Mutations in a minibinder against a Geminicoccus DUF7696 protein

The target was a DUF7696 family protein from Geminicoccus, or possibly one domain of it.

Target sequence: MTGIKVRSELSDEPVDIYSEAWRHECECRYVLDGLHSKESRNRWLYGSPDGAQPADGNFPRGCVAKIRGVEAADRIKAGVLDIIQSRKTRAAASS

Starting 92-residue binder: MSELDRFLRELANASPEARRALRLVANALMHPNESTERKIARIRRRFSGSPEAVRLIDELVRLYREEGRKNGFRGTLNVINSVKQVVAQADQ

Backbone model:
Amino acid sequence: MTGIKVRSELSDEPVDIYSEAWRHECECRYVLDGLHSKESRNRWLYGSPDGAQPADGNFPRGCVAKIRGVEAADRIKAGVLDIIQSRKTRAAASS
Amino acid sequence: MSELDRFLRELANASPEARRALRLVANALMHPNESTERKIARIRRRFSGSPEAVRLIDELVRLYREEGRKNGFRGTLNVINSVKQVVAQADQ
């Protein structure tokens, strides 16, 4: 399905609102803008406030790493960091 | 063209007042809790002098609920962030 395009904060290019890229970005935006502390973001992604990754790979129930795998959680964390950097670069360019 | 596409195109062309109202509603929906419905009702009342804003608020809430029913929480994030991005681009 093809929809309208919006400018991605991750790629700085137009993306289709039905694309997996946009779905991924929307989840990153929720973690960054919808969760208000480092601890709550860590709980959402890894199931603990410090973001500890269990040696046996058995993450607590209800977090992204348990439900979709640690690679999915890591990808969201990387996307959050990328959005932060993009916003910093954009802010610096406008000053 | 899907209902969401049509809604977003209307929003991009809406008045600054209506876009402001929709940004507030999208922010309320981003942090859902027991007071979210009361927050949306308050915003709707605040913008009641704009029939355009009221109609777009009602449509957003409907699309949000439909996406939540069909695609769960991640689907609602798509609606919310698409609204926020469309408003941001139109306001520049």

All structures and outcomes here came from computer prediction, and none was measured in an assay.

Following N78D, the complex showed greatly impaired predicted binding relative to the starting design, which served as the template. Asn78, in the binder's fifth helix, had hydrogen-bonded to the target's Trp22 and Ile17 backbone. An amide can both donate and accept hydrogen bonds, whereas aspartate only accepts, which may explain the loss. The variant could not be placed reliably.

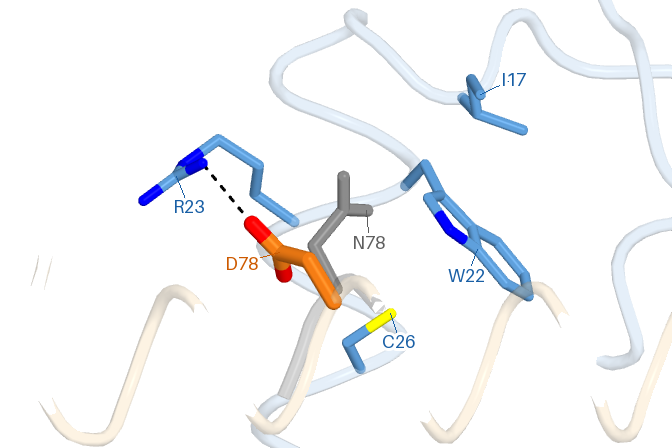
N78D is shown with the old side chain in gray, the new one in orange, and target Ile17, Trp22, Arg23 and Cys26 in blue. In every panel, a dashed line is a polar contact in that particular model; the text follows the consensus of the predictions, so the two can differ.

With N78E at the same position, the predicted outcome was a steep decline, again without a dependable pose. Glutamate reaches farther but also lacks a donor, so both results suggested that this site needs the neutral amide.

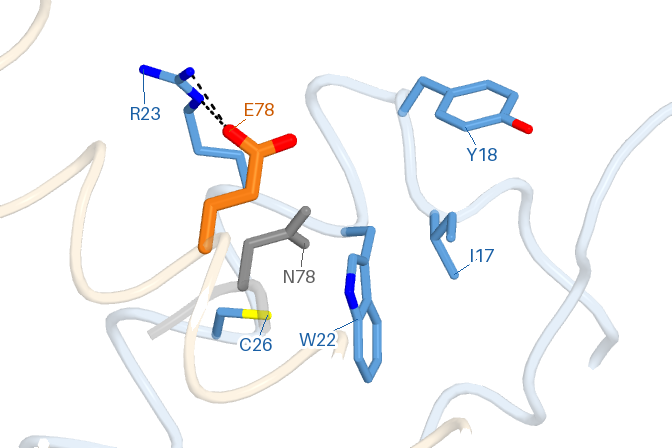
N78E is shown with target Ile17, Tyr18, Trp22, Arg23 and Cys26.

For L4M with V86A, predicted binding worsened greatly. Leu4, in the binder's first helix, had rested against target Ile17, but methionine only grazed Ile17 and Tyr18. Alanine in helix 5 gave up Val86's faint contact with target Ile4 and Val6. Binder Asn78 also lost its bond to Trp22, and Asp5 its packing against target Gly3. Either mutation could have loosened the fit.

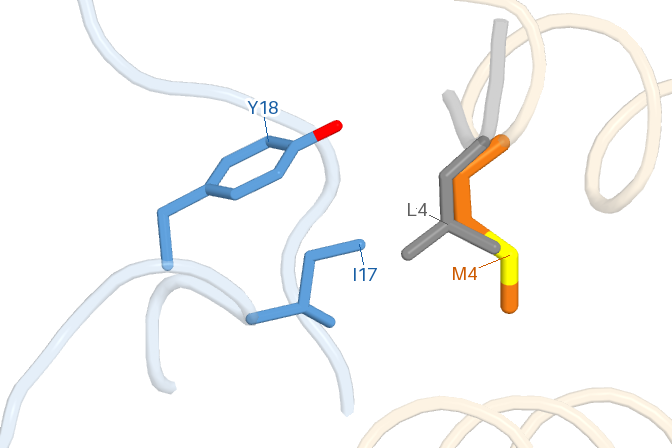
L4M is shown with target Ile17 and Tyr18.

Versus the template, N81E was predicted to bind about equally well, and it was not kept. Glutamate preserved Asn81's packing from helix 5 against target Cys26 and Arg29 and added a salt bridge to Arg29, while helix 1 gained contacts with target Ile17 and Tyr18. Perhaps the cost of stripping water from the charges offset these additions.

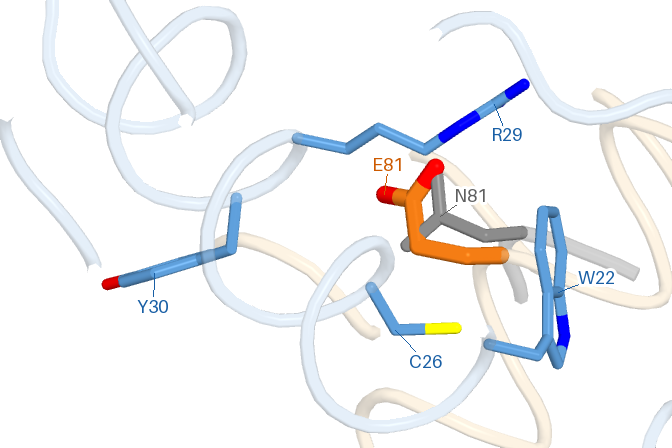
N81E is shown with target Trp22, Cys26, Arg29 and Tyr30.

L77Y signalled a large possible loss of predicted affinity. Leu77, in binder helix 5, had lain against the ring of target Tyr30. No trustworthy pose emerged, but a rigid, bulkier side chain may not have fitted the space that leucine filled.

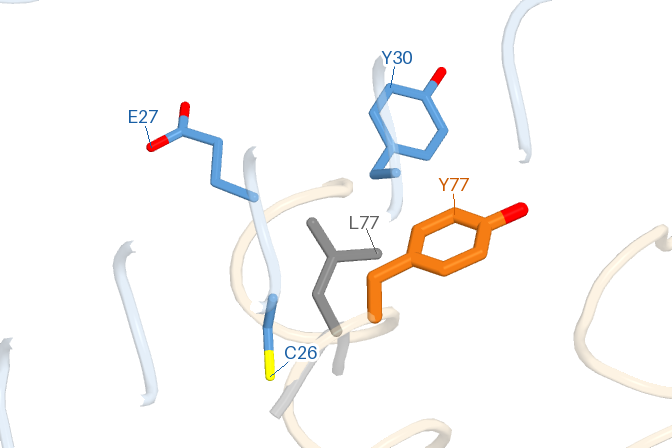
L77Y is shown with target Cys26, Glu27 and Tyr30.

Following L8S and L77F, modelled binding was severely impaired and the pose uncertain. Serine removed the hydrophobic bulk with which Leu8, in binder helix 1, had met target Ile4. Phenylalanine again put a ring where Leu77 met target Tyr30, consistent with crowding, although L8S could have been responsible too.

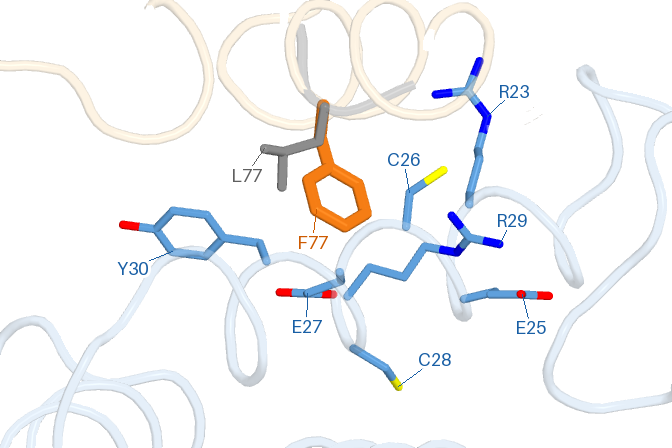
L77F is overlaid on the template's pose, with target Cys26, Glu27 and Tyr30 among the residues drawn.

When N81K and Q85R were introduced together, the predicted outcome was a sharp decline. In helix 5, Gln85 had packed against target Val6 and Trp22 and hydrogen-bonded to Arg29 and the Arg7 backbone. Asn81 also touched Arg29, so two new positive charges near that arginine plausibly caused repulsion, though no reliable complex was available to check.

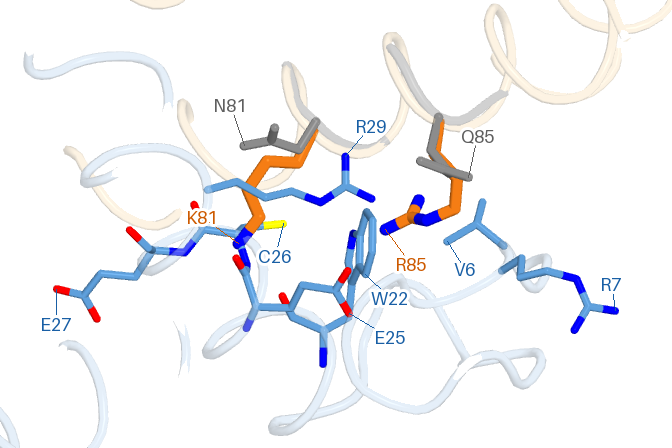
Q85R and N81K are overlaid on the template's pose, with target Val6, Arg7, Trp22, Cys26 and Arg29 among the residues drawn.

For Q85W alone, predicted binding worsened greatly, and the binder found no convincing placement. Tryptophan is much larger than glutamine and probably could not reproduce its hydrogen bonds to target Arg7 and Arg29 in the space beside Val6 and Trp22.

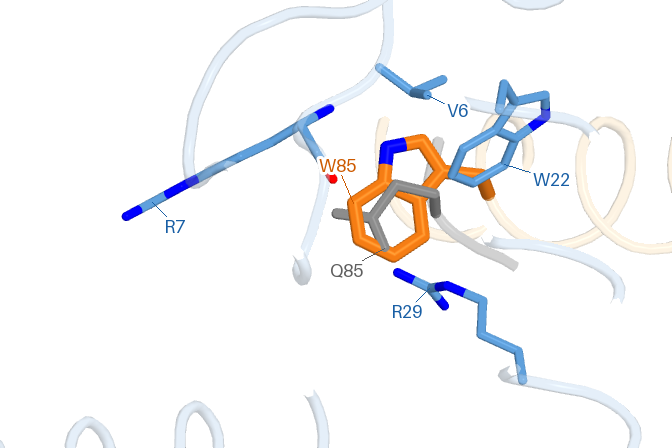
Q85W is shown with target Val6, Arg7, Trp22 and Arg29.

Against the template, the D5L and S82V variant was predicted to bind far worse. Asp5, in helix 1, had touched target Gly3 and hydrogen-bonded to the Ile4 backbone, while Ser82, in helix 5, had bonded to target Trp22. Leucine packed against Ile4 and valine against Ile17 and Trp22, but both bonds vanished. Binder Ser2, Leu4 and Arg9 also lost their contacts. New packing, there and elsewhere, apparently did not compensate.

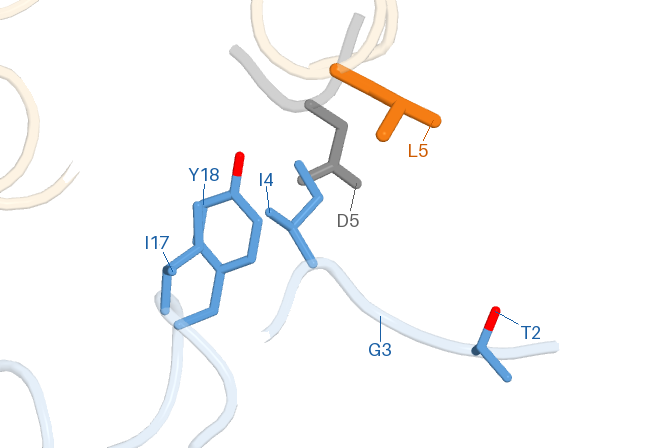
D5L is shown with target Thr2, Gly3, Ile4, Ile17 and Tyr18.

D5E with F73Q pointed to a drop in predicted affinity, though a less severe one. Glutamate kept the bond to the target's Ile4 backbone and leaned on Ile4 and Tyr18 instead of Gly3. Phe73, in binder helix 5, had contacted both target Tyr30 and Trp44, whereas glutamine touched and hydrogen-bonded to Trp44 alone. Lost aromatic packing may have mattered, but binder Leu8 also left Ile4 and Asn78 lost its bond to Trp22.

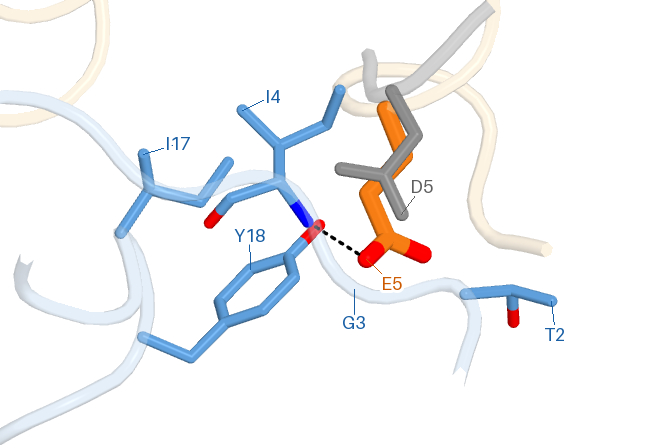
D5E is shown with target Thr2, Gly3, Ile4, Ile17 and Tyr18.

Following F73L and S82I, predicted binding was heavily impaired, with no credible pose. Leucine removed the ring that had met target Tyr30 and Trp44, and isoleucine removed the hydroxyl that had bonded to target Trp22. Both positions had now changed in two unfavorable variants, though never alone.

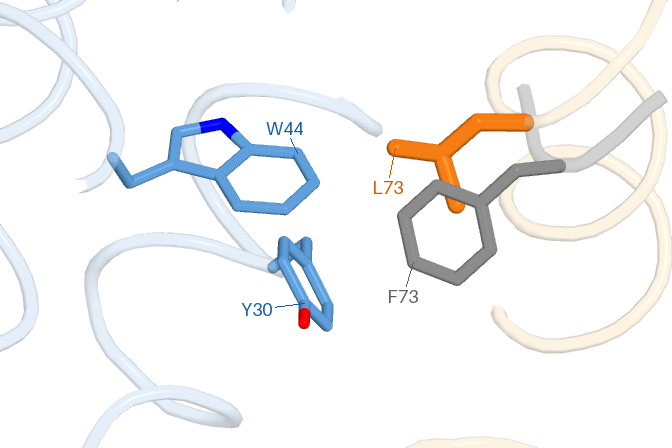
F73L is shown with target Tyr30 and Trp44.

The next mutation was Q89I, and the predicted outcome was a large decline. Gln89, late in binder helix 5, had hydrogen-bonded to the backbone of Arg7 in a target strand. The variant's placement was unreliable, but an isoleucine side chain cannot make that bond, which was a likely cause.

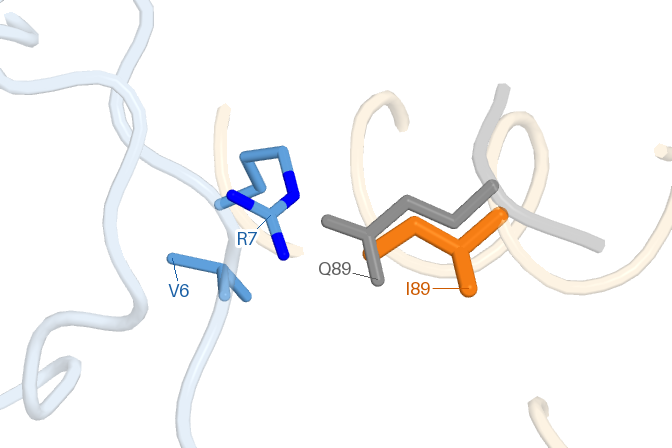
Q89I is shown with target Val6 and Arg7.

For L8Y with Q85Y, predicted binding fell steeply and the pose was unresolved. One ring replaced the leucine against target Ile4, and the other replaced the glutamine bonded to target Arg7 and Arg29. The result echoed Q85W, although L8Y may have contributed.

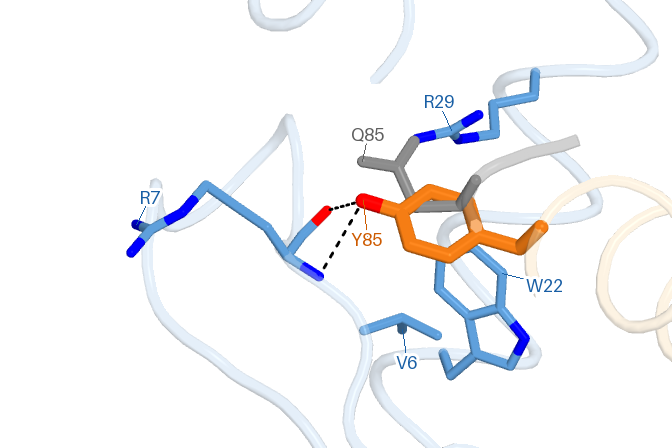
Q85Y is shown with target Val6, Arg7, Trp22 and Arg29.

Versus the template, R74Q was predicted to bind better, and this variant became the new template. Arg74, in binder helix 5, had formed a salt bridge with target Glu27 but also sat close to target Arg68. Glutamine gave up the bridge and packed against target Arg23, so relief from repulsion probably outweighed the lost ion pair. The fit also seemed closer elsewhere, as binder Met30, Leu77 and Asn81 gained contacts with target Gly34, Cys26 and Trp22, respectively.

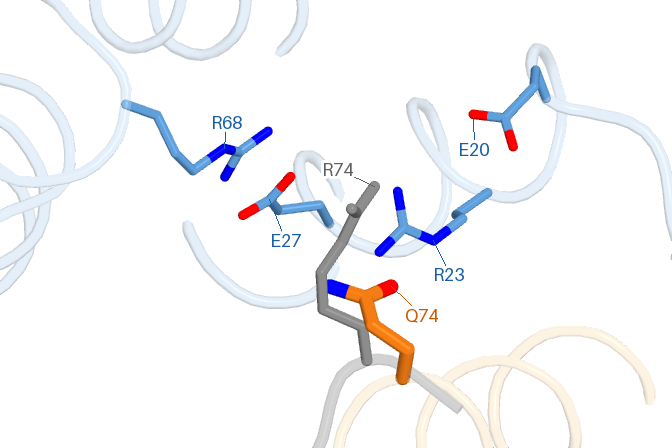
R74Q is shown with target Glu20, Arg23, Glu27 and Arg68.

M30L with Q92D registered a possible gain in predicted affinity, and both joined R74Q in the template. In binder helix 2, leucine kept methionine's contacts with target Tyr30 and Gly34 and added Asp33. At the binder's C-terminus, Gln92 had made no lasting contact, while aspartate just brushed target Arg90. Binder Gln74 lost its contact with Arg23. Snugger packing or charge attraction could have helped, and the variant did not distinguish them.

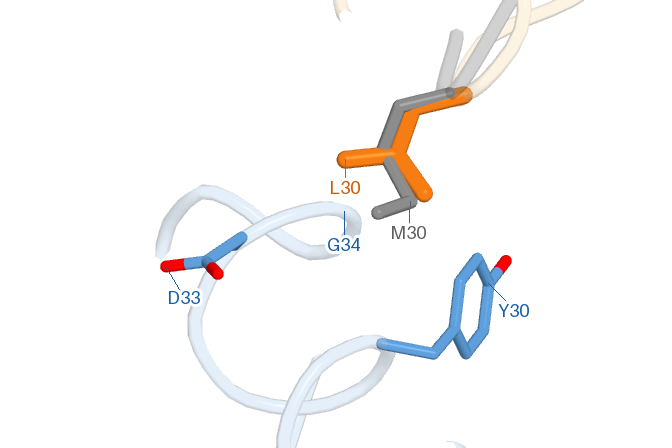
M30L is shown with target Tyr30, Asp33 and Gly34.

Following N81F and Q89D, the complex showed improved predicted binding, and both were carried forward. Phenylalanine retained contact with target Cys26 and Arg29 and exchanged Trp22 for Tyr30, plausibly covering more nonpolar surface. Aspartate lost Gln89's packing against target Val6 and Arg7 but kept the Arg7 backbone bond, which isoleucine could not have made. Binder Arg9 regained contact with target Ile4, while Gln85 lost its own Arg7 bond and Lys84 a salt bridge to target Asp33. Neither mutation could be credited alone.

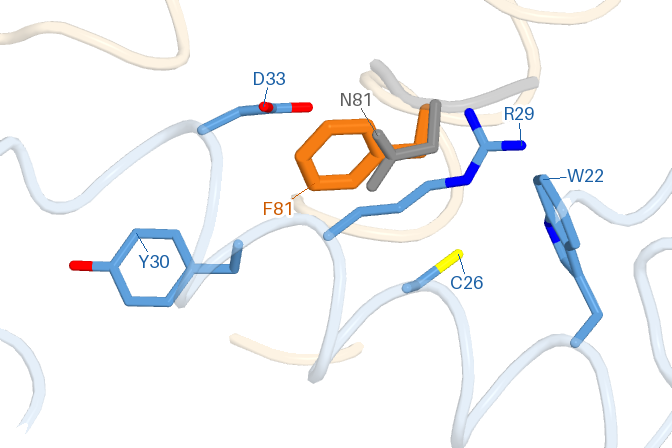
N81F is shown with target Trp22, Cys26, Arg29, Tyr30 and Asp33.

A hydroxyl was then added by F81Y, and the predicted outcome was a decline, so Phe81 stayed. Tyrosine kept the same packing partners and gained a hydrogen bond to the target's Arg29 backbone. Binder Asp5 and Asp92 also gained contacts, but Leu30 came away from target Asp33 and Leu77 from Cys26. Accommodating the hydroxyl may have disturbed the neighboring hydrophobic fit.

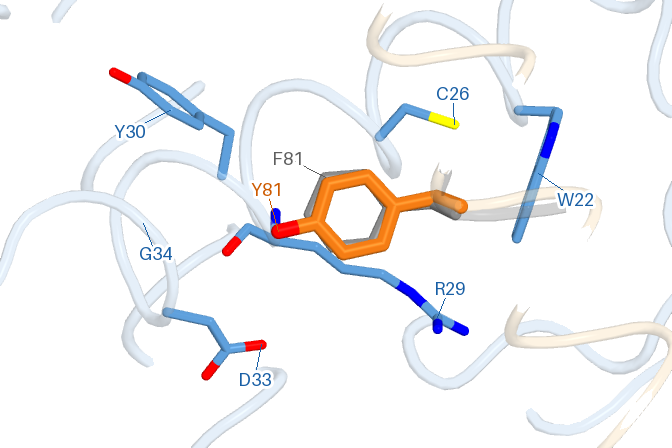
F81Y is shown with target Trp22, Cys26, Arg29, Tyr30, Asp33 and Gly34.

The best design overall therefore carried M30L, R74Q, N81F, Q89D and Q92D. It was predicted to bind far better than the starting design, through a confidently modelled interface in which binder Gln74 touched target Arg23 and Asp92 formed a salt bridge with target Arg90.

Final binder: MSELDRFLRELANASPEARRALRLVANALLHPNESTERKIARIRRRFSGSPEAVRLIDELVRLYREEGRKNGFQGTLNVIFSVKQVVADADD

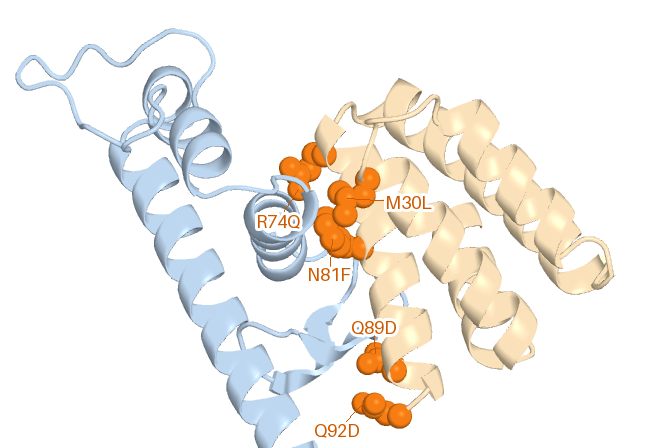
The final complex is shown with the target in pale blue, the binder in pale orange, and side chains that differ from the start as orange spheres.

The predictions favored a binder whose fifth helix carried most of the interface, with hydrophobic side chains gathered around target Tyr30. These were leucine at binder position 77, phenylalanine at 73 and 81, and leucine at 30 in helix 2, although support for the last three came partly or wholly from double mutants. Polar anchors ran alongside: Asn78 and probably Ser82 for target Trp22, Gln85 for Arg29, and a hydrogen-bonding side chain at 89 for the Arg7 backbone. In helix 1, the results supported keeping Leu4, Asp5 and Leu8 against target Ile17 and Ile4, though none was varied alone.

The predictions also favored neutral glutamine over arginine at binder position 74, and tolerated acids at 81, 89 and 92, near target arginines. They argued against acids at 78, rings at 77 or 85, tyrosine in place of Phe81, paired positive charges beside target Arg29, and trading polar anchors for hydrophobic bulk. An extra salt bridge or hydrogen bond did not by itself ensure better predicted binding.